# Mutations in a minibinder against the recombinase XerD

The target is the bacterial integrase/recombinase XerD.

Target sequence: MAQAKTLSKTELKRVLDYNAACERHAERNRAMLLLTHWTGMRIGEVVSLRLGDVVDCNGEIRSEIQLTAEQTKGNRARVVFVPVRMRKELKRYVQSAVARHSADFLFRTQKSKQFTSNTATQLLQRIYERCGLQGATSHSGRRSFITELASKGVSVRVLAALSGHRSIATTQRYIDVNDDMLRKAVELI

Starting binder sequence: NWEEMTTEEFFAYARRLFRNNIKKLRRLIAAMRRRLDEMVREGAPDAASERTLQLLMFAEEQLD

The two are predicted to dock like this:
Amino acid sequence: MAQAKTLSKTELKRVLDYNAACERHAERNRAMLLLTHWTGMRIGEVVSLRLGDVVDCNGEIRSEIQLTAEQTKGNRARVVFVPVRMRKELKRYVQSAVARHSADFLFRTQKSKQFTSNTATQLLQRIYERCGLQGATSHSGRRSFITELASKGVSVRVLAALSGHRSIATTQRYIDVNDDMLRKAVELI
Amino acid sequence: NWEEMTTEEFFAYARRLFRNNIKKLRRLIAAMRRRLDEMVREGAPDAASERTLQLLMFAEEQLD
């Protein structure tokens, strides 16, 4: 009875080293993997990203990615908070990527201008399997993200917001979660 | 009631729903999302809320 395995820092490094050494589309795969691990995005959300979702009009990497309802599971728009370390990775990837127009998909396959969710799921699963990581799936990055922040004492209120499970809680009587709290929490990753 | 299940019982239940009744699995996920939102609003203990989040994530993973 296995839930998706979480990865230690050492295990993630092994995955990234394998990818750099052995995979044809290493730069693409690295950015996709790290988005799941360092922002908690679902792989389906990652592959839905267009260049304009990530890069602003000045050419800078956004600190917040606005996902439309169509891009998310559950048909609910949400904000993904992007830590500095992930913004540096995205800057490197964007400089070498094929995408040139704001409407272009950020990640593409060899055959298509866009991944399907299934194709991206299979890619991540294969990379993890090739690294000997039994039980790791396309969900492992998101699980590792939540687990790591929880271990650093991040409250469940913030974890739920960062994972996209915060709905319309903005009118609660209790202390509310705001964007600054979310920005600070994701920087702990 | 899924809240009374052990973690292992819940995993088996969610997998069984995925195999046999995906519509019920989707309804369970929706209910769990509402429950998590309630727990956060009410200030439920962190351990209970974290467990609910982990179970919800597992159920969602069955659907991809």

All structures and binding outcomes described here are computed predictions, and none is a measurement.

Design 1. The E61R, D64K variant is predicted to bind the target far worse than the starting design, which remains the running best. Binder E61, on helix 3, lies against target H139 and forms a salt bridge with target R143, while binder D64 only grazes H139. The variant has no reliable binding pose. An arginine facing R143 probably turns attraction into repulsion, although this design cannot separate the two mutations.

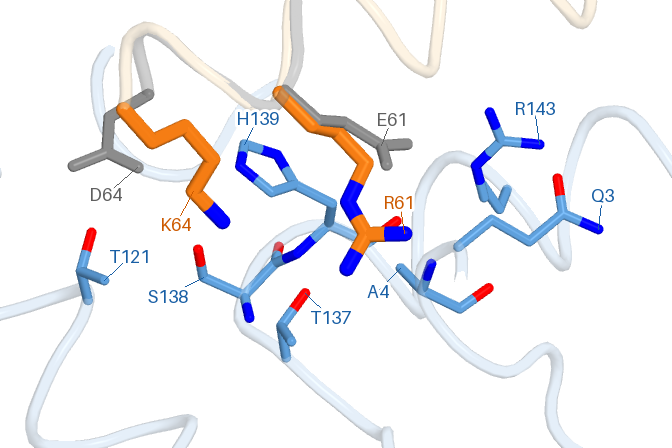
E61R and D64K, overlaid on the earlier pose near target H139 and R143, with old side chains in gray, new ones in orange and target residues in blue. Throughout, dashed lines are the polar contacts of just the one model drawn; the description keeps to bonds found in a majority of the models.

Design 2. Variant M57D has much lower predicted affinity than the running best and is dropped. Binder M57, on helix 3, rests against target R143 and I146, and with aspartate the complex cannot be modelled confidently. Despite the nearby arginine, this site seems to need nonpolar bulk, which a short, charged side chain cannot supply.

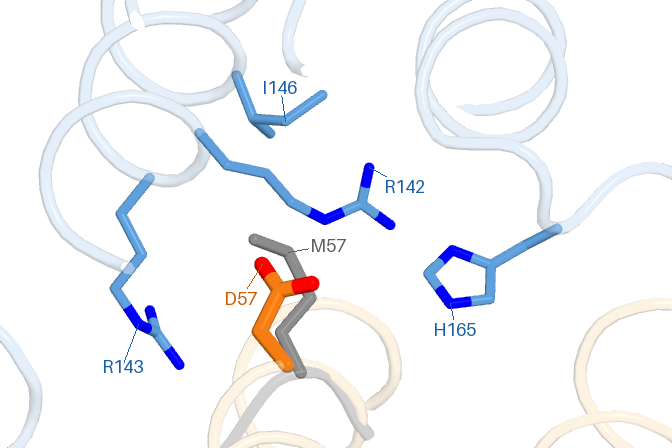
M57D, overlaid on the earlier pose near target R142, R143 and I146.

Design 3. The E50L variant is expected to associate with the target far less readily than the running best. Binder E50, on helix 3, makes only marginal contact with target V156, yet the leucine variant has no well-defined placement. That small contact does not explain so large a loss. Glutamate stays.

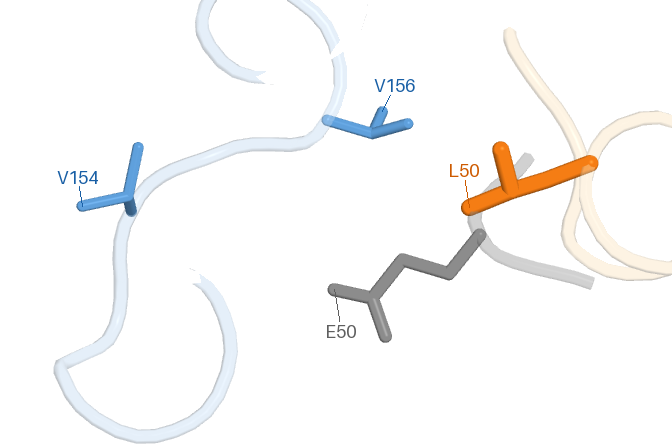
E50L, overlaid on the earlier pose near target V154 and V156.

Design 4. The D37P mutation compromises predicted affinity and is discarded. Binder D37, on helix 2, hydrogen-bonds to target S167, whereas the variant's pose is uncertain. Proline has no polar side chain to offer the serine and no backbone NH to support the helix, and either could contribute.

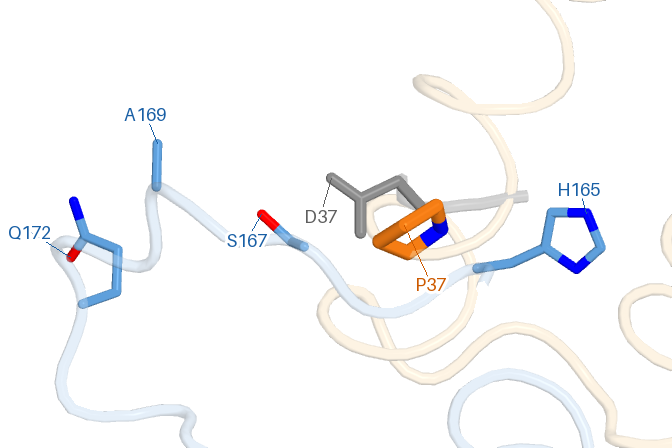
D37P, with target H165, S167, A169 and Q172.

Design 5. For the L36Y variant, modelled affinity falls sharply relative to the running best. Binder L36, on helix 2, sits just within reach of target A160 and H165. No dependable pose emerges with tyrosine, perhaps because its ring crowds the interface or the binder's own helices. Leucine is retained.

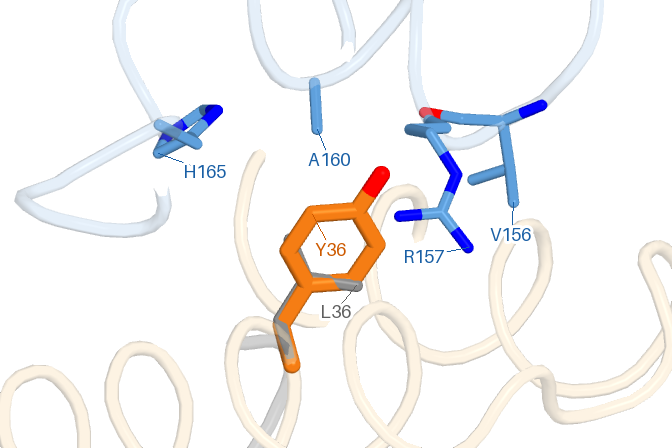
L36Y, overlaid on the earlier pose near target A160 and H165.

Design 6. The E61K variant is predicted to be a far worse binder than the running best and is set aside. Lysine cannot replace the salt bridge from binder E61 to target R143, and the binding pose is again unresolved. With binder D64 unchanged, this design shows that a positive residue at 61 is enough to cause a large loss.

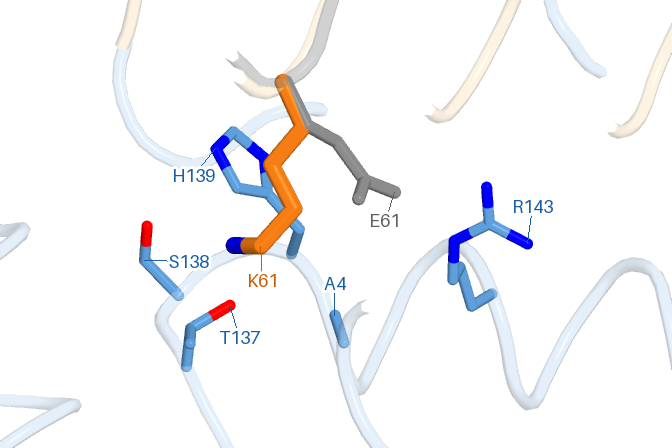
E61K, overlaid on the earlier pose near target H139 and R143.

Design 7. Variant D46M has predicted affinity similar to that of the running best. Both side chains, on binder helix 3, merely brush target V156, which may explain the tolerance. Elsewhere, binder R33 gains a hydrogen bond to the backbone of target G164, and binder D37 and V40 reach target R166, with no net benefit. The mutation is not kept.

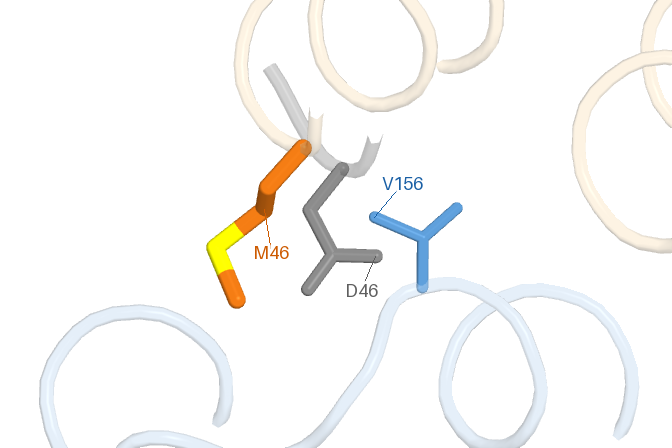
D46M, with target V156.

Design 8. The L56K variant is expected to associate much less readily than the running best. Binder L56, on helix 3, lies against the ring of target H165, while the lysine variant cannot be placed with confidence. A likely cost is the partial burial of a charge where a nonpolar surface used to be. Leucine stays.

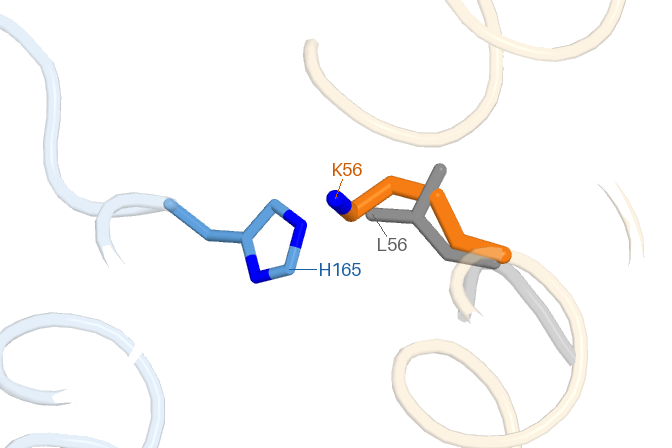
L56K, overlaid on the earlier pose near target H165.

Design 9. The E50Y mutation boosts predicted affinity. Where binder E50 hardly reaches target V156, tyrosine packs against both V156 and L159. Its broad ring plausibly covers this hydrophobic patch well enough to offset two other changes: binder V40 loses a backbone hydrogen bond to target R157, and binder R41 approaches the like-charged target R173. This design becomes the running best.

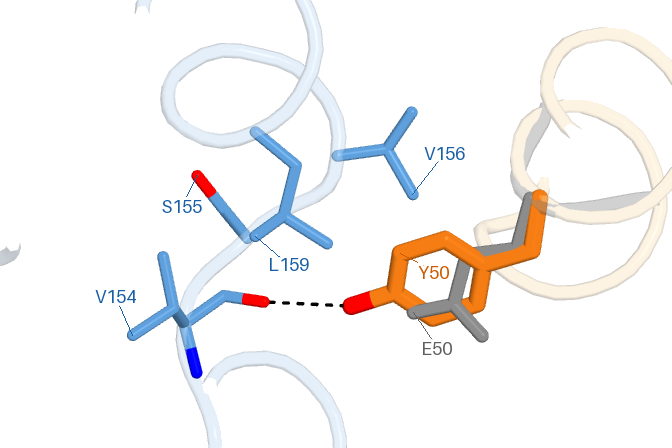
E50Y, with target V156 and L159.

Design 10. For the F11Y variant, computed affinity stays about level with the running best. Binder F11, on helix 1, contacts Q3 in the target's N-terminal loop, and tyrosine contacts the neighbouring A2 instead. Binder R41 also moves clear of target R173. Exchanging one packing contact for another apparently achieves little, and the mutation is not carried forward.

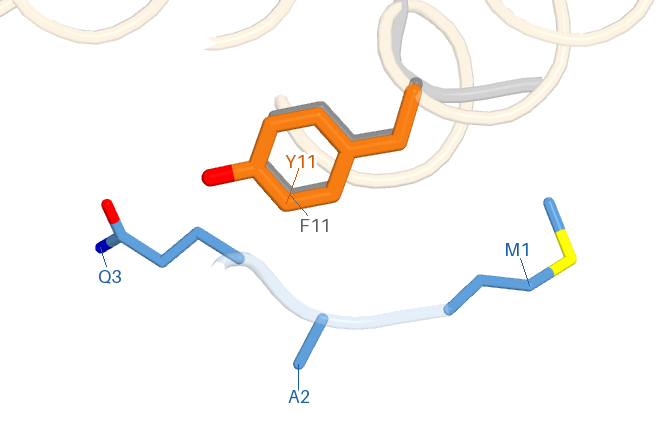
F11Y, with target M1, A2 and Q3.

Design 11. The F11Q variant is predicted to be a better binder than the running best. Binder F11 simply rests on target Q3, whereas glutamine hydrogen-bonds to it. A flexible amide may suit this polar partner better than either aromatic ring does. F11Q joins E50Y in the running best.

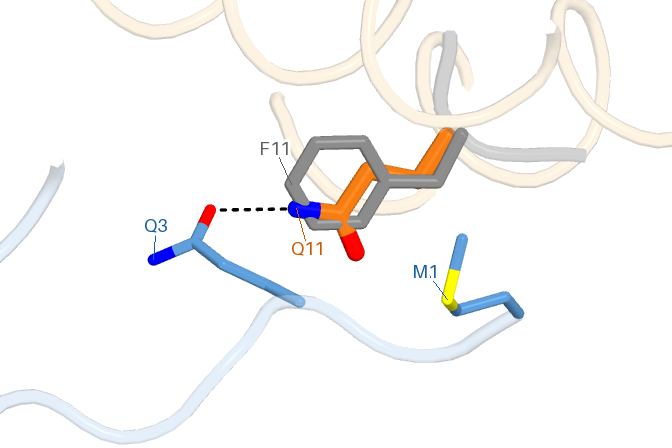
F11Q, with target M1 and Q3.

Design 12. Variant Y50L has lower predicted affinity than the running best. In that design, binder Y50 spans target A150, V156 and L159. Leucine keeps only the A150 contact, and binder Q54 loses a hydrogen bond to target R143. Together with design 3, this suggests that hydrophobicity alone is insufficient at position 50 and that the ring's reach matters. Tyrosine stays.

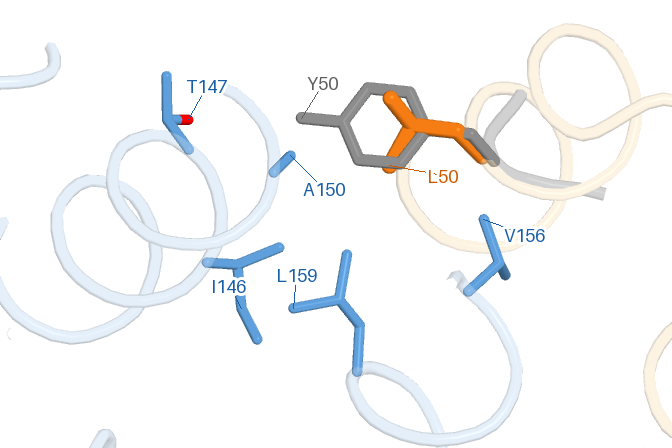
Y50L, with target A150, V156 and L159.

Design 13. The F58I variant is expected to associate far less readily than the running best and is dropped. Both side chains, on binder helix 3, contact target Q3, but in the variant binder Q54 loses its hydrogen bonds to target R143. New hydrogen bonds from binder Q11 to the backbone of target A2 and Q3 do not compensate, nor does contact between binder M57 and target R142. The β-branched isoleucine may alter how helix 3 sits on the target.

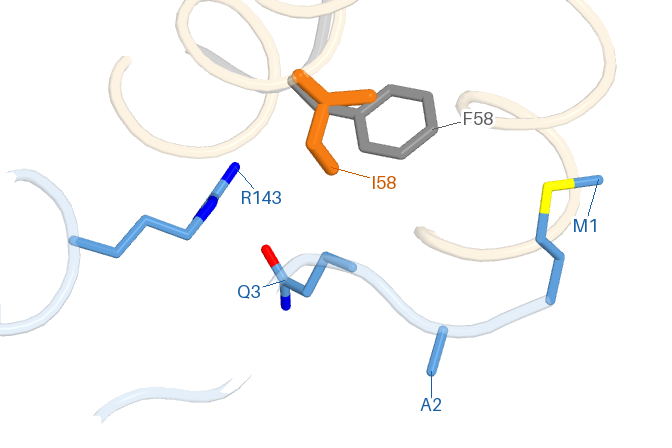
F58I, with target A2, Q3 and R143.

Design 14. Together, the V40L and L53I mutations boost predicted affinity. On binder helix 2, L40 preserves valine's packing and backbone hydrogen bond with target R157. On helix 3, I53 keeps the contact with target L159 and exchanges target H165 for A160. Binder M57 also gains contact with target R142, while binder Y50 loses its packing against target V156. A closer fit of helix 3 is plausible, but neither mutation can be credited alone. Both enter the running best.

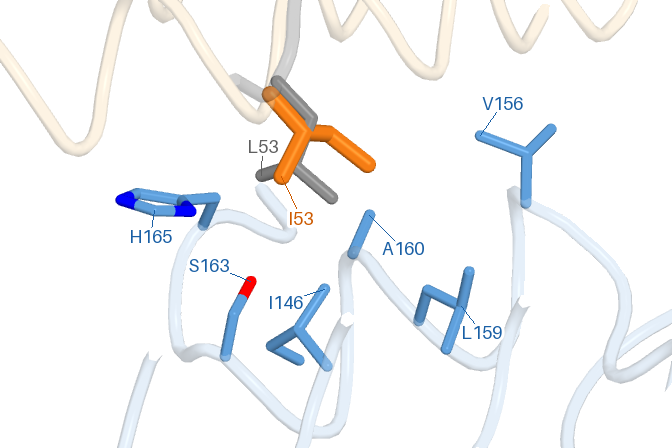
L53I, with target L159, A160 and H165.

Design 15. For the M57S variant, predicted affinity falls steeply relative to the running best. Binder M57 lies across target R142, R143 and I146, whereas serine only skims target R142, I146 and H165. Binder R33 also loses its contacts with target G164 and H165, and binder I53 parts from target L159. As with aspartate in design 2, a short polar side chain appears to leave the site unfilled. Methionine is retained.

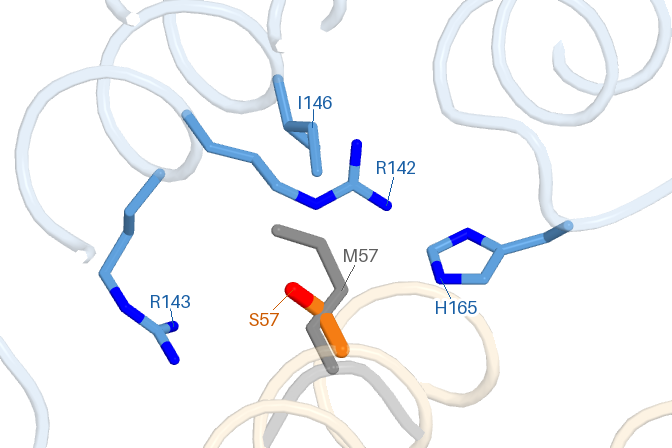
M57S, with target R142, R143, I146 and H165.

Design 16. The I53Y variant is predicted to bind far worse than the running best and is discarded. Tyrosine keeps isoleucine's contact with target A160, exchanges target L159 for I146, and hydrogen-bonds to target S163. Binder Y50 regains target V156, but binder M57 loses target R142, and binder R33 loses its hydrogen bond to the backbone of target G164. The bulky ring probably makes its own contacts at the expense of the surrounding fit.

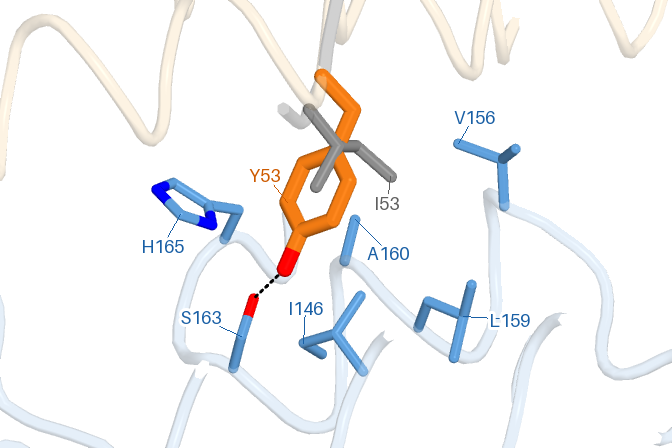
I53Y, with target I146, L159, A160 and S163.

Design 17. Variant D64P has about the same modelled affinity as the running best. Binder D64, the last residue of the chain, forms a salt bridge with target K73 and touches target H139, while proline makes only faint contact with K73. These terminal interactions seem to contribute little, and proline here has no helix to interrupt. The running best is unchanged.

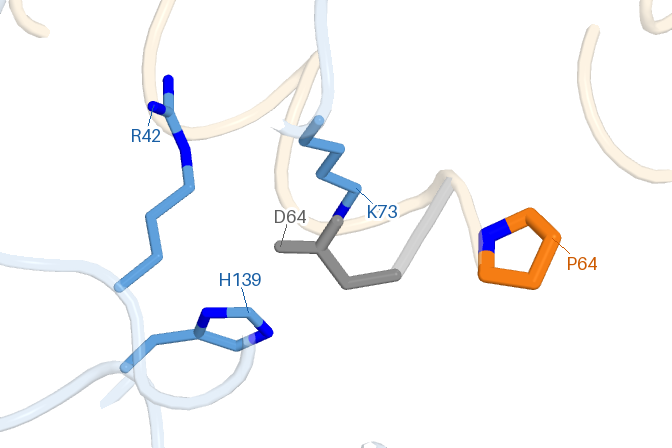
D64P, with target R42, K73 and H139.

Design 18. The R15E variant is expected to associate about as readily as the running best. Binder R15, on helix 1, lies against target M1. Glutamate preserves that contact and adds a hydrogen bond to the M1 backbone. The tolerance of a reversed charge suggests that electrostatics matters little here. The mutation is not kept.

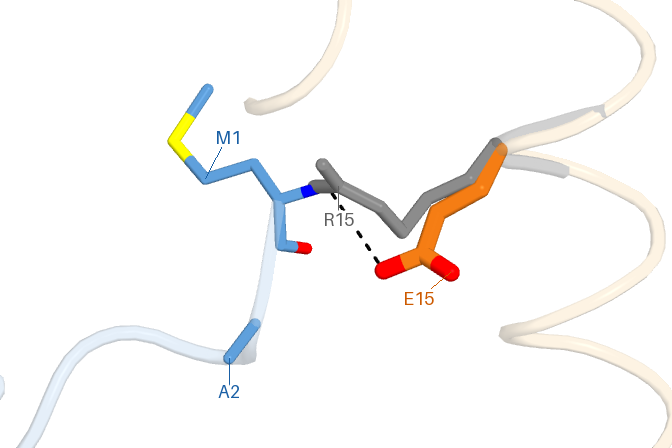
R15E, with target M1 and A2.

The best design overall is design 14, which carries F11Q, V40L, E50Y and L53I. It is predicted to bind far better than the starting design, and its interface is modelled with confidence.

Final binder sequence: NWEEMTTEEFQAYARRLFRNNIKKLRRLIAAMRRRLDEMLREGAPDAASYRTIQLLMFAEEQLD

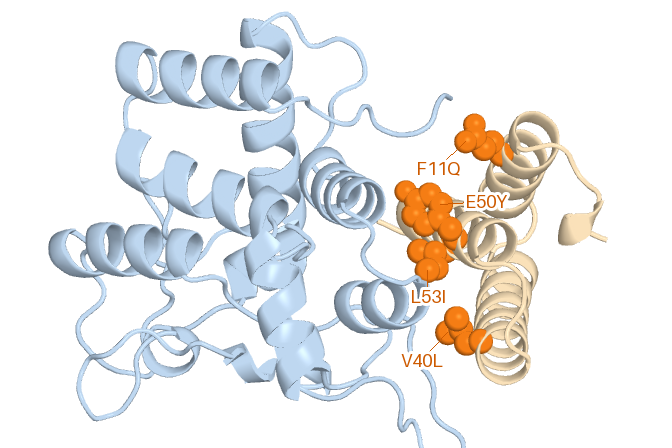
The whole final complex, with the target in pale blue, the binder in pale orange and the side chains that differ from the start as orange spheres.

Against XerD, the predictions favor an interface carried mainly by binder helix 3. Position 57 calls for a long nonpolar side chain, here methionine, across target R142, R143 and I146. Position 50 does best with tyrosine over target A150 and L159. Position 53 suits an aliphatic residue beside target L159 and A160, with isoleucine favored in combination with binder L40. Leucine at 56 against target H165 and phenylalanine at 58 against target Q3 are both worth preserving.

Around this packing, the predictions favor acidic residues facing the target's arginines. Binder E61 pairs with target R143. Binder E60 pairs with target R42, and binder Q54 hydrogen-bonds to R143, although neither of these two positions is varied here. Glutamine is preferred at binder position 11, even though its hydrogen bond to target Q3 is not evident in the final model. Binder positions 15, 46 and 64 tolerate the single mutations tried.

The binder changes that the predictions disfavor are positive charge at 56 or 61, short polar side chains at 57, tyrosine at 36 or 53, leucine at 50, isoleucine at 58, and proline within helix 2 at 37.